Mutational analysis of a minibinder against a Mor domain protein

A phenylalanine on a target helix, contacted by both the first and third helices of a 69-residue minibinder, marks a largely hydrophobic site on a bacterial Mor transcription activator domain-containing protein. All structures and binding outcomes described here are computed, and none is measured.

Target sequence: MSYKVDDLPDDYLPKLDELAGDLRVLAEVVGVRMALRIAELFGGTPATFYGHKKWLIRWRDALIRKEYDQGKISVVDLARKSGICERHAYNILGQQPGEDKQLKLF

Starting binder sequence: SMMERTFNRIFMETLRYAVAYVRGELNPREKRAVKRELRRLKRELLALPTVTRLSEIVRIFIDALIAKL

In silico complex, binder last:
């Protein structure tokens, strides 16, 4: 499952001064949310839109932490649901591989 | 495809004008010339037989830049 720019809450949008290069220029003309939408649709023209997915990744990671904290899903199942590998899920949650403290609850 | 290359070209030309605008590199005469070129790019875009999400986004960008100039 991939996350889309239209799903970003306003408080997860970058500030203008966090944008660089052509993405910054675009945002100055069309606004930050629309700039990210355009970058998403153009799919990484090499010179233009570095790092536009950074904000989606930050939000995905926040959702992963929130869902894990509810205590109803293992790290392994959460990784699968989120479309990331297990090591990456452990990194997001600040745990060592195989150290799922909530696994005993299932 | 030829259609995608046309969209990309129009987008990149519009972006170069936006860069010049943001950098403060356009005097009033140059702003008018850029507006004229942007309107030409918009007409070329609208003359294409396909209306897509990509063409809509490029049109919005062109219109927004014209409004800023």
């Amino acid at each position: 499952m991939s996350y889309k720019v239209d799903d970003l809450p306003d408080d997860y949008l970058p500030k203008l001064d966090e944008l660089a290069g052509d993405l910054r220029v675009l945002a100055e003309v069309v606004g930050v949310r629309m700039a990210l939408r355009i970058a998403e649709l153009f799919g990484g023209t090499p010179a233009t839109f570095y790092g536009h997915k950074k904000w989606l990744i930050r939000w995905r990671d926040a959702l992963i932490r929130k869902e894990y904290d509810q205590g109803k899903i293992s790290v392994v199942d959460l990784a699968r649901k989120s479309g990331i590998c297990e090591r990456h899920a452990y990194n997001i949650l600040g745990q060592q591989p195989g150290e799922d403290k909530q696994l005993k609850l299932f | 495809s030829m259609m995608e290359r046309t969209f990309n070209r129009i987008f990149m030309e519009t972006l170069r004008y936006a860069v010049a605008y943001v950098r403060g590199e356009l005097n009033p005469r140059e702003k008018r010339a850029v507006k004229r070129e942007l309107r030409r790019l918009k007409r070329e875009l609208l003359a294409l037989p396909t209306v897509t999400r990509l063409s809509e986004i490029v049109r919005i960008f062109i219109d927004a830049l014209i409004a800023k100039l």

That phenylalanine, Phe42, shares the site with target Val25, Leu26, Val29, Val30, Met34, Ile38, Leu41 and Phe49, and with the acidic Asp22 and Glu28. Every mutation is in the binder. Each mutant is compared with the parent sequence, the best design up to that point, and its mutations are carried forward only where stated.

The double mutant F61M and L65Q, in helix 3, is predicted to bind far more weakly. In the parent sequence, Phe61 rests against target Leu26, Val29 and Val30, and Leu65 against Val29, whereas the mutant cannot be placed reliably on the target. Losing an aromatic ring while adding a polar amide probably suits this nonpolar patch poorly, although the two effects cannot be separated.

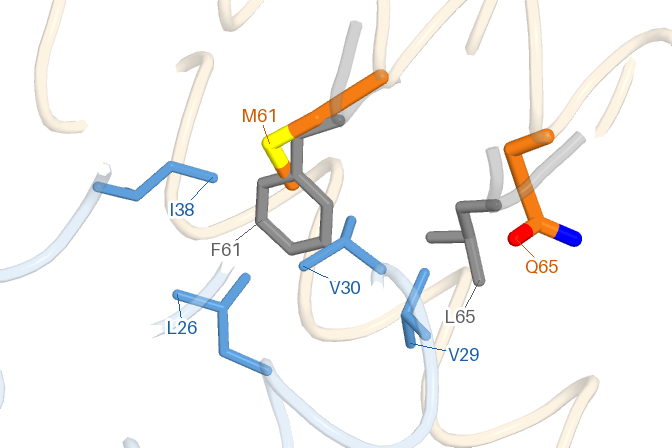
F61M and L65Q with target Leu26, Val29, Val30 and Ile38, showing old side chains in gray, new ones in orange and target residues in blue. Only one of the repeated predictions is pictured each time, with dashes for its possible hydrogen bonds; the text counts only contacts that most of the models share.

R53W, also in helix 3, is predicted to impair binding. Arg53 only grazes target Leu41, while the tryptophan packs against it. The added hydrophobic contact does not explain the loss.

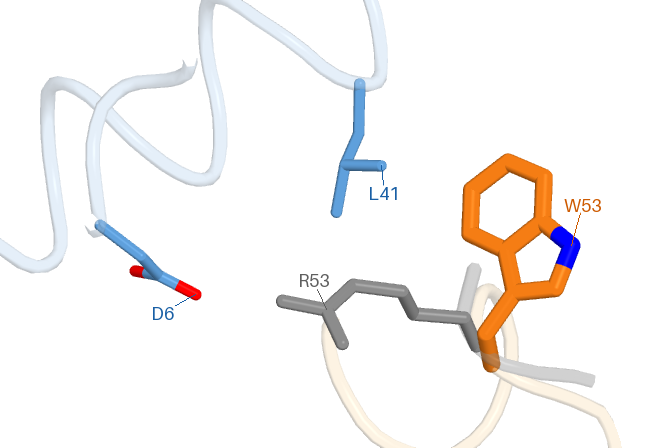
R53W with target Asp6 and Leu41.

With A18L in helix 1, predicted affinity decreases sharply. Ala18 lies just within reach of target Val25 and Val29, and the leucine mutant has no dependable bound arrangement. The space may be too shallow for leucine, even though its chemistry matches the valines.

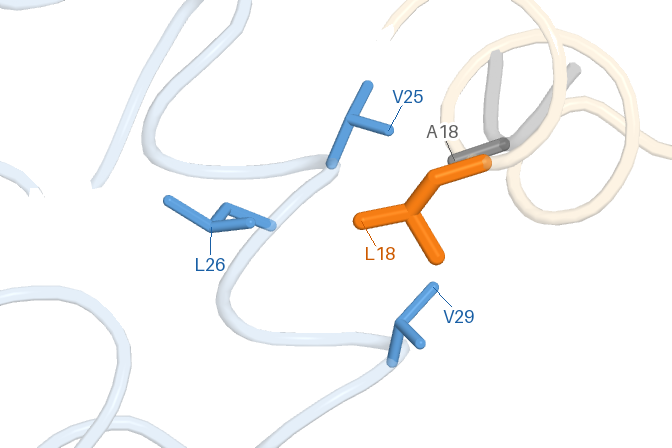
A18L laid onto the parent pose, with target Val25, Leu26 and Val29.

The helix 3 mutation I57A is predicted to improve binding. Ile57 packs against target Ile38 and Leu41, whereas alanine only brushes these residues and Met34. Binder Ile60 now reaches target Met34, which suggests that removing bulk lets the helix settle more favorably. I57A enters the parent sequence.

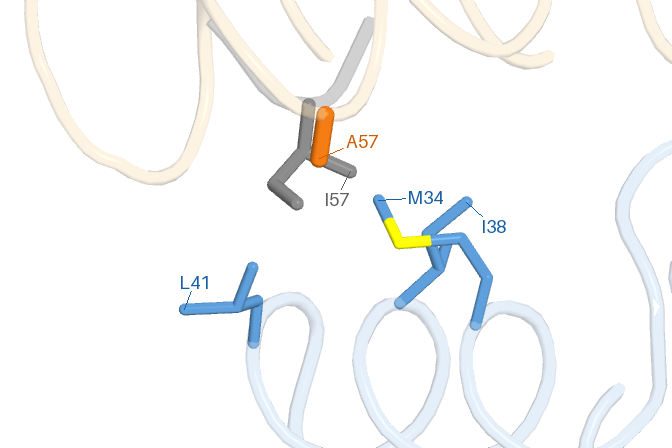
I57A with target Met34, Ile38 and Leu41.

Together, F61L and K68M in helix 3 are predicted to diminish binding greatly. The contacts of Phe61 with target Leu26, Val29 and Val30, and of Lys68 with Val29, give way to an uncertain placement. Both mutants lacking Phe61 fare badly, which points to a need for its broad ring, but each carries a second mutation.

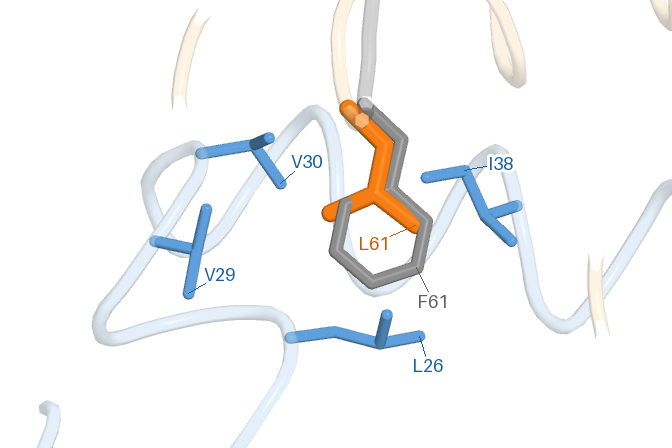
F61L with target Leu26, Val29, Val30 and Ile38.

The A18T mutant is predicted to bind worse. Threonine makes fuller contact than alanine with target Val25 and Val29, but binder Ala64 loses its contact with Val29. The branched side chain on helix 1 may hold helix 3 away from the valine they share.

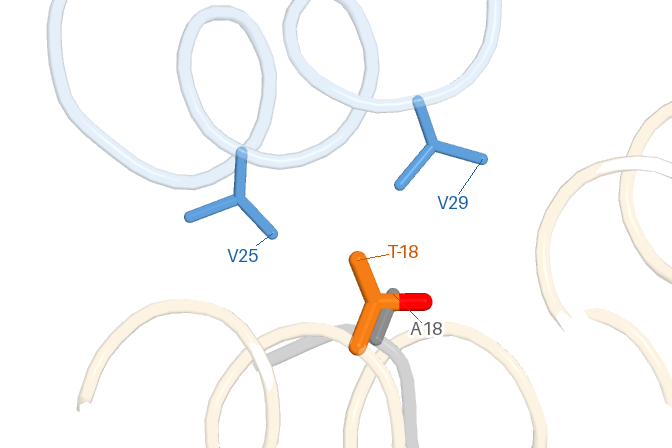
A18T with target Val25 and Val29.

L15Q, in helix 1, leaves predicted affinity about the same. Leu15 lies against target Asp22, and glutamine instead forms a hydrogen bond to that residue's backbone. The polar interaction appears to be an even trade for the packing.

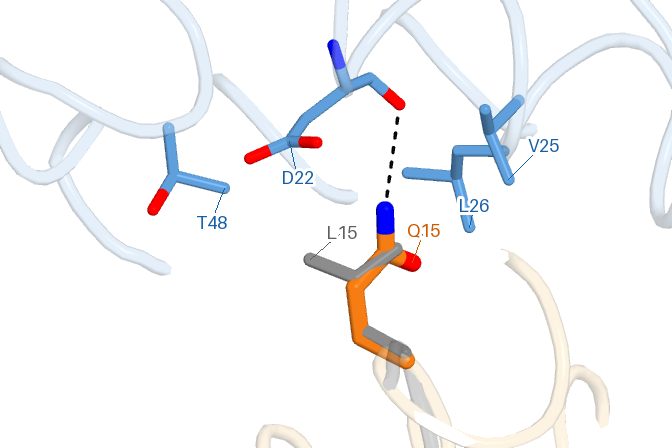
L15Q with target Asp22, Val25, Leu26 and Thr48.

When L15K is combined with A18M, predicted affinity decreases steeply. Lys15 replaces leucine's packing on target Asp22 with a salt bridge and reaches Phe49, while Met18 extends alanine's light contact into packing on Val25, Leu26 and Val29. Binder Phe11, Phe61 and Ala64 gain target Ala47, Ile38 and Val30, respectively. However, binder Phe11 loses target Leu26, Val19 loses Val25, and Val22 loses Glu28. Bulk at position 18 plausibly displaces helix 1, though a contribution from the lysine cannot be excluded.

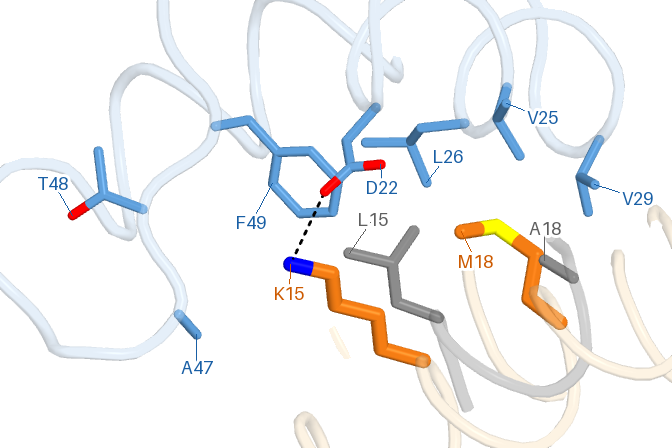
L15K and A18M with target Asp22, Val25, Leu26, Val29 and Phe49.

The I60V mutant is predicted to bind about as well as the parent sequence. Both side chains at this helix 3 position contact target Met34, so the extra carbon of isoleucine seems dispensable.

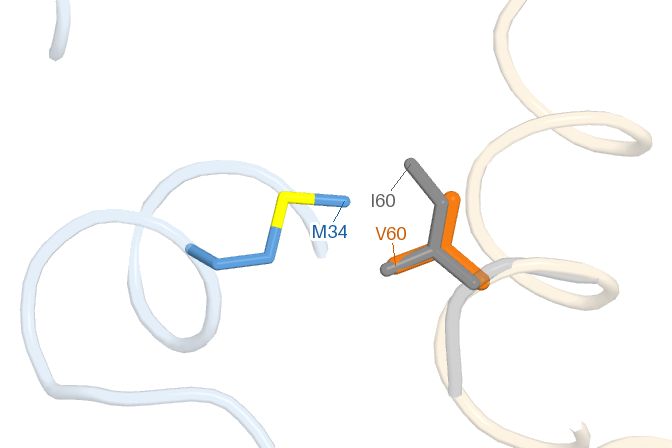
I60V with target Met34.

Pairing N8E in helix 1 with A64S in helix 3 has little effect on predicted binding. Asn8 rests on target Phe42, whereas Glu8 hydrogen bonds to the backbone of target Ala47. Ser64 keeps alanine's contact with target Val29, and binder Leu15 gains target Val25. These exchanges may be individually minor or may offset one another.

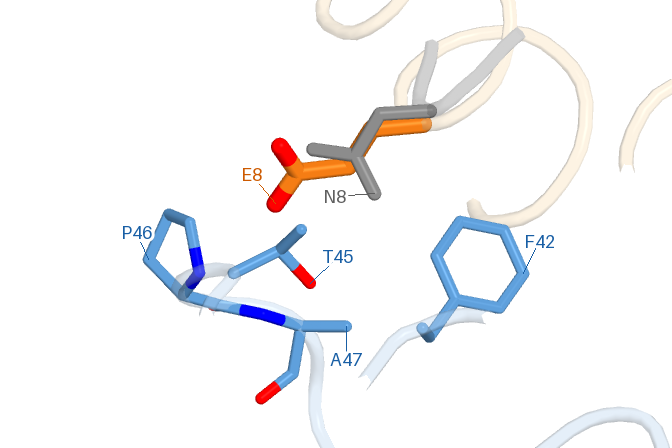
N8E with target Phe42, Thr45, Pro46 and Ala47.

A57K is predicted to impair binding severely. Ala57 sits lightly against target Met34, Ile38 and Leu41. The mutant adopts a different pose, in which Lys57 contacts target Phe49, forms a salt bridge with Asp22 and hydrogen bonds to the backbone of Thr48. A long, charged side chain probably cannot fit the original nonpolar spot, so the new bonds likely reflect a displaced binder.

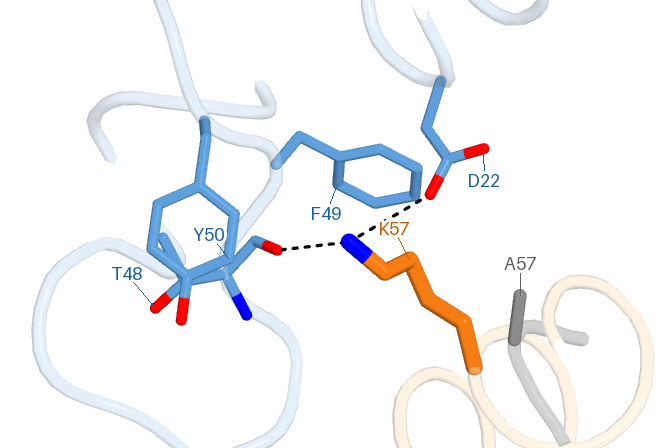
A57K with the old binder laid onto the new pose, showing target Asp22, Thr48, Phe49 and Tyr50.

Predicted affinity is essentially unchanged by R53D. In the current parent sequence Arg53 packs against target Leu41, and aspartate does likewise. Charge therefore seems unimportant here, and the earlier result with tryptophan may reflect its large, rigid ring.

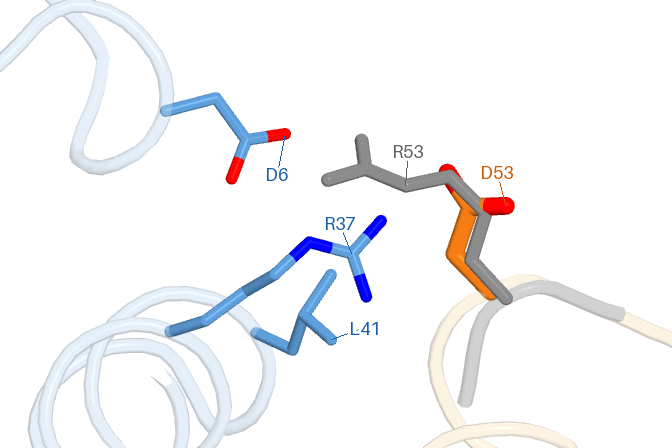
R53D with target Asp6, Arg37 and Leu41.

The A18I mutant is predicted to bind much worse. Alanine's glancing contact with target Val25 and Val29 is replaced by a complex that cannot be modelled with confidence. As with leucine, crowding is the likely cause.

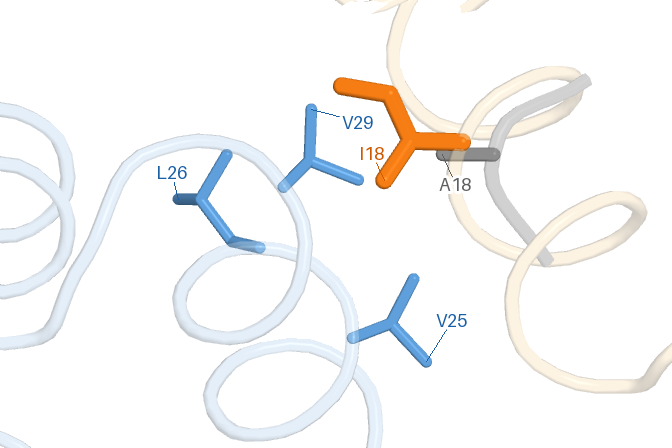
A18I laid onto the parent pose, with target Val25, Leu26 and Val29.

At the same position, A18E is predicted to diminish binding markedly. No well-defined pose emerges. Glutamate would bring both bulk and charge to the spot where alanine approaches target Val25 and Val29. Every replacement tested is larger than alanine and fares worse, which suggests that size is the main constraint.

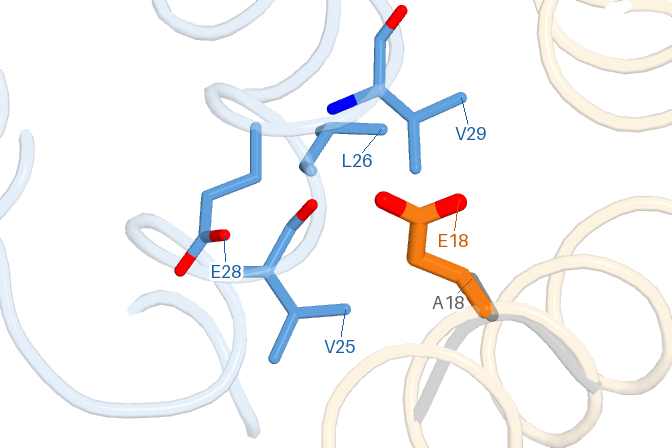
A18E laid onto the parent pose, with target Val25, Leu26, Glu28 and Val29.

The mutant carrying V19T in helix 1 and L54R in helix 3 is predicted to bind more tightly. Thr19 preserves valine's contact with target Val25. Leu54 packs against target Leu41 and Phe42, while Arg54 stays on Phe42 and hydrogen bonds to the backbone of Leu41. Binder Asn8, Phe11 and Met12 also gain target Pro46. Arginine's nonpolar stem and hydrogen-donating tip may suit a spot that offers both a ring and accessible backbone, but neither mutation is tested alone. Both join the parent sequence.

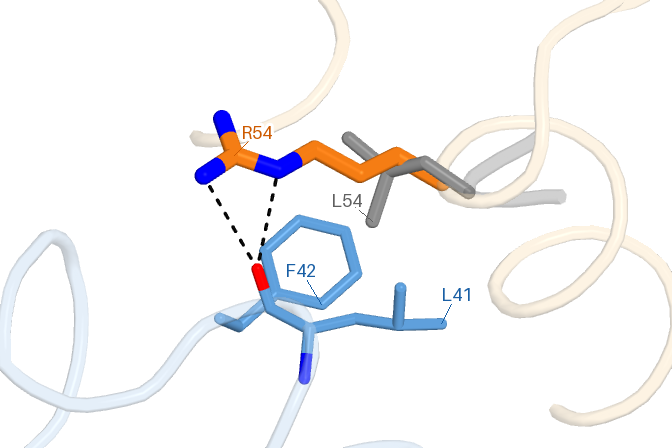
L54R with target Leu41 and Phe42.

F7I, in helix 1, is predicted to boost binding. Phe7 has no consistent contact with the target, whereas isoleucine packs against Phe42, perhaps because its compact shape fits better beside that ring. Binder Asn8, Phe11 and Met12 lose their contacts with target Pro46, which thus appear inessential. F7I is carried forward.

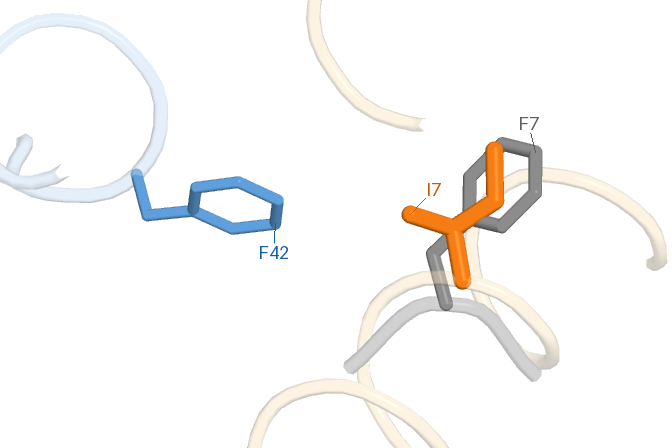
F7I with target Phe42.

With L65V in helix 3, predicted binding holds roughly steady. Leu65 packs against target Val29, which the shorter valine scarcely reaches. Binder Phe61 also loses target Val30, and Ala64 loses Val29, so this end of the interface apparently tolerates some loosening.

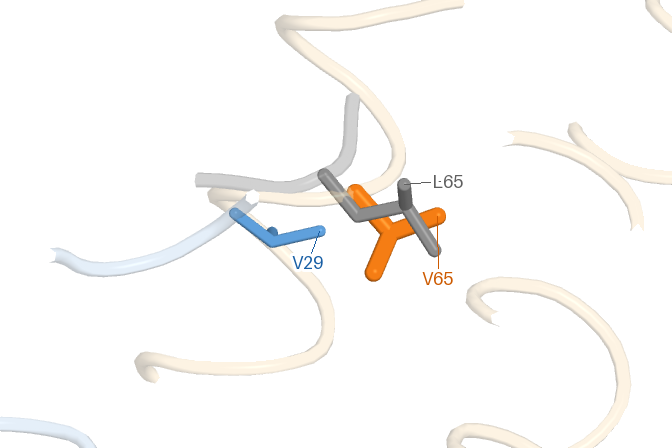
L65V with target Val29.

The best design of the series carries F7I, V19T, L54R and I57A. It is predicted to bind far better than the starting binder, and its interface is modelled with confidence.

Best binder sequence: SMMERTINRIFMETLRYATAYVRGELNPREKRAVKRELRRLKRELLALPTVTRRSEAVRIFIDALIAKL

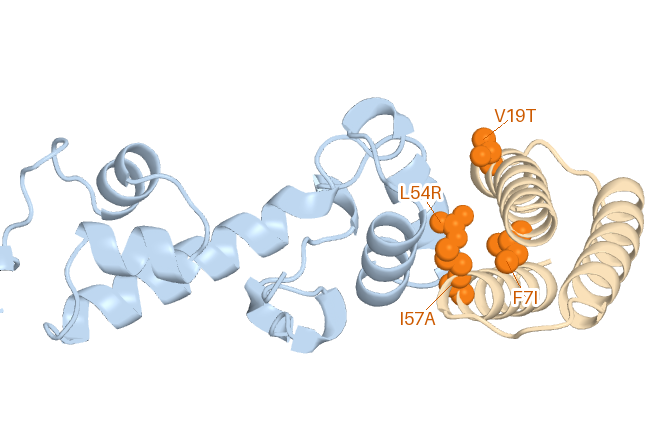
The whole final complex, with the target in pale blue, the binder in pale orange and the side chains that differ from the start as orange spheres.

Overall, the predictions favor a mostly hydrophobic face built from helices 1 and 3. Binder Phe11 covers target Ile38, Phe42 and Phe49, and binder Phe61 covers target Leu26, Val29 and Val30, although Phe11 is never mutated and Phe61 never alone. Around target Phe42, the favored arrangement has aliphatic side chains at binder positions 7 and 58, plus an arginine at 54 that also bonds to the target backbone, tested only alongside Thr19. Alanine is preferred at binder position 18, facing target Val25 and Val29, and at 57, facing Met34, Ile38 and Leu41.

Other binder positions are more permissive, accepting Gln15, Asp53, Val60, Val65, or Glu8 with Ser64 at little predicted cost. The predictions disfavor larger side chains at 18, lysine at 57, tryptophan at 53 and the combinations that remove Phe61. They also disfavor the mutants that gain a salt bridge to target Asp22 while the binder's hydrophobic contacts are rearranged.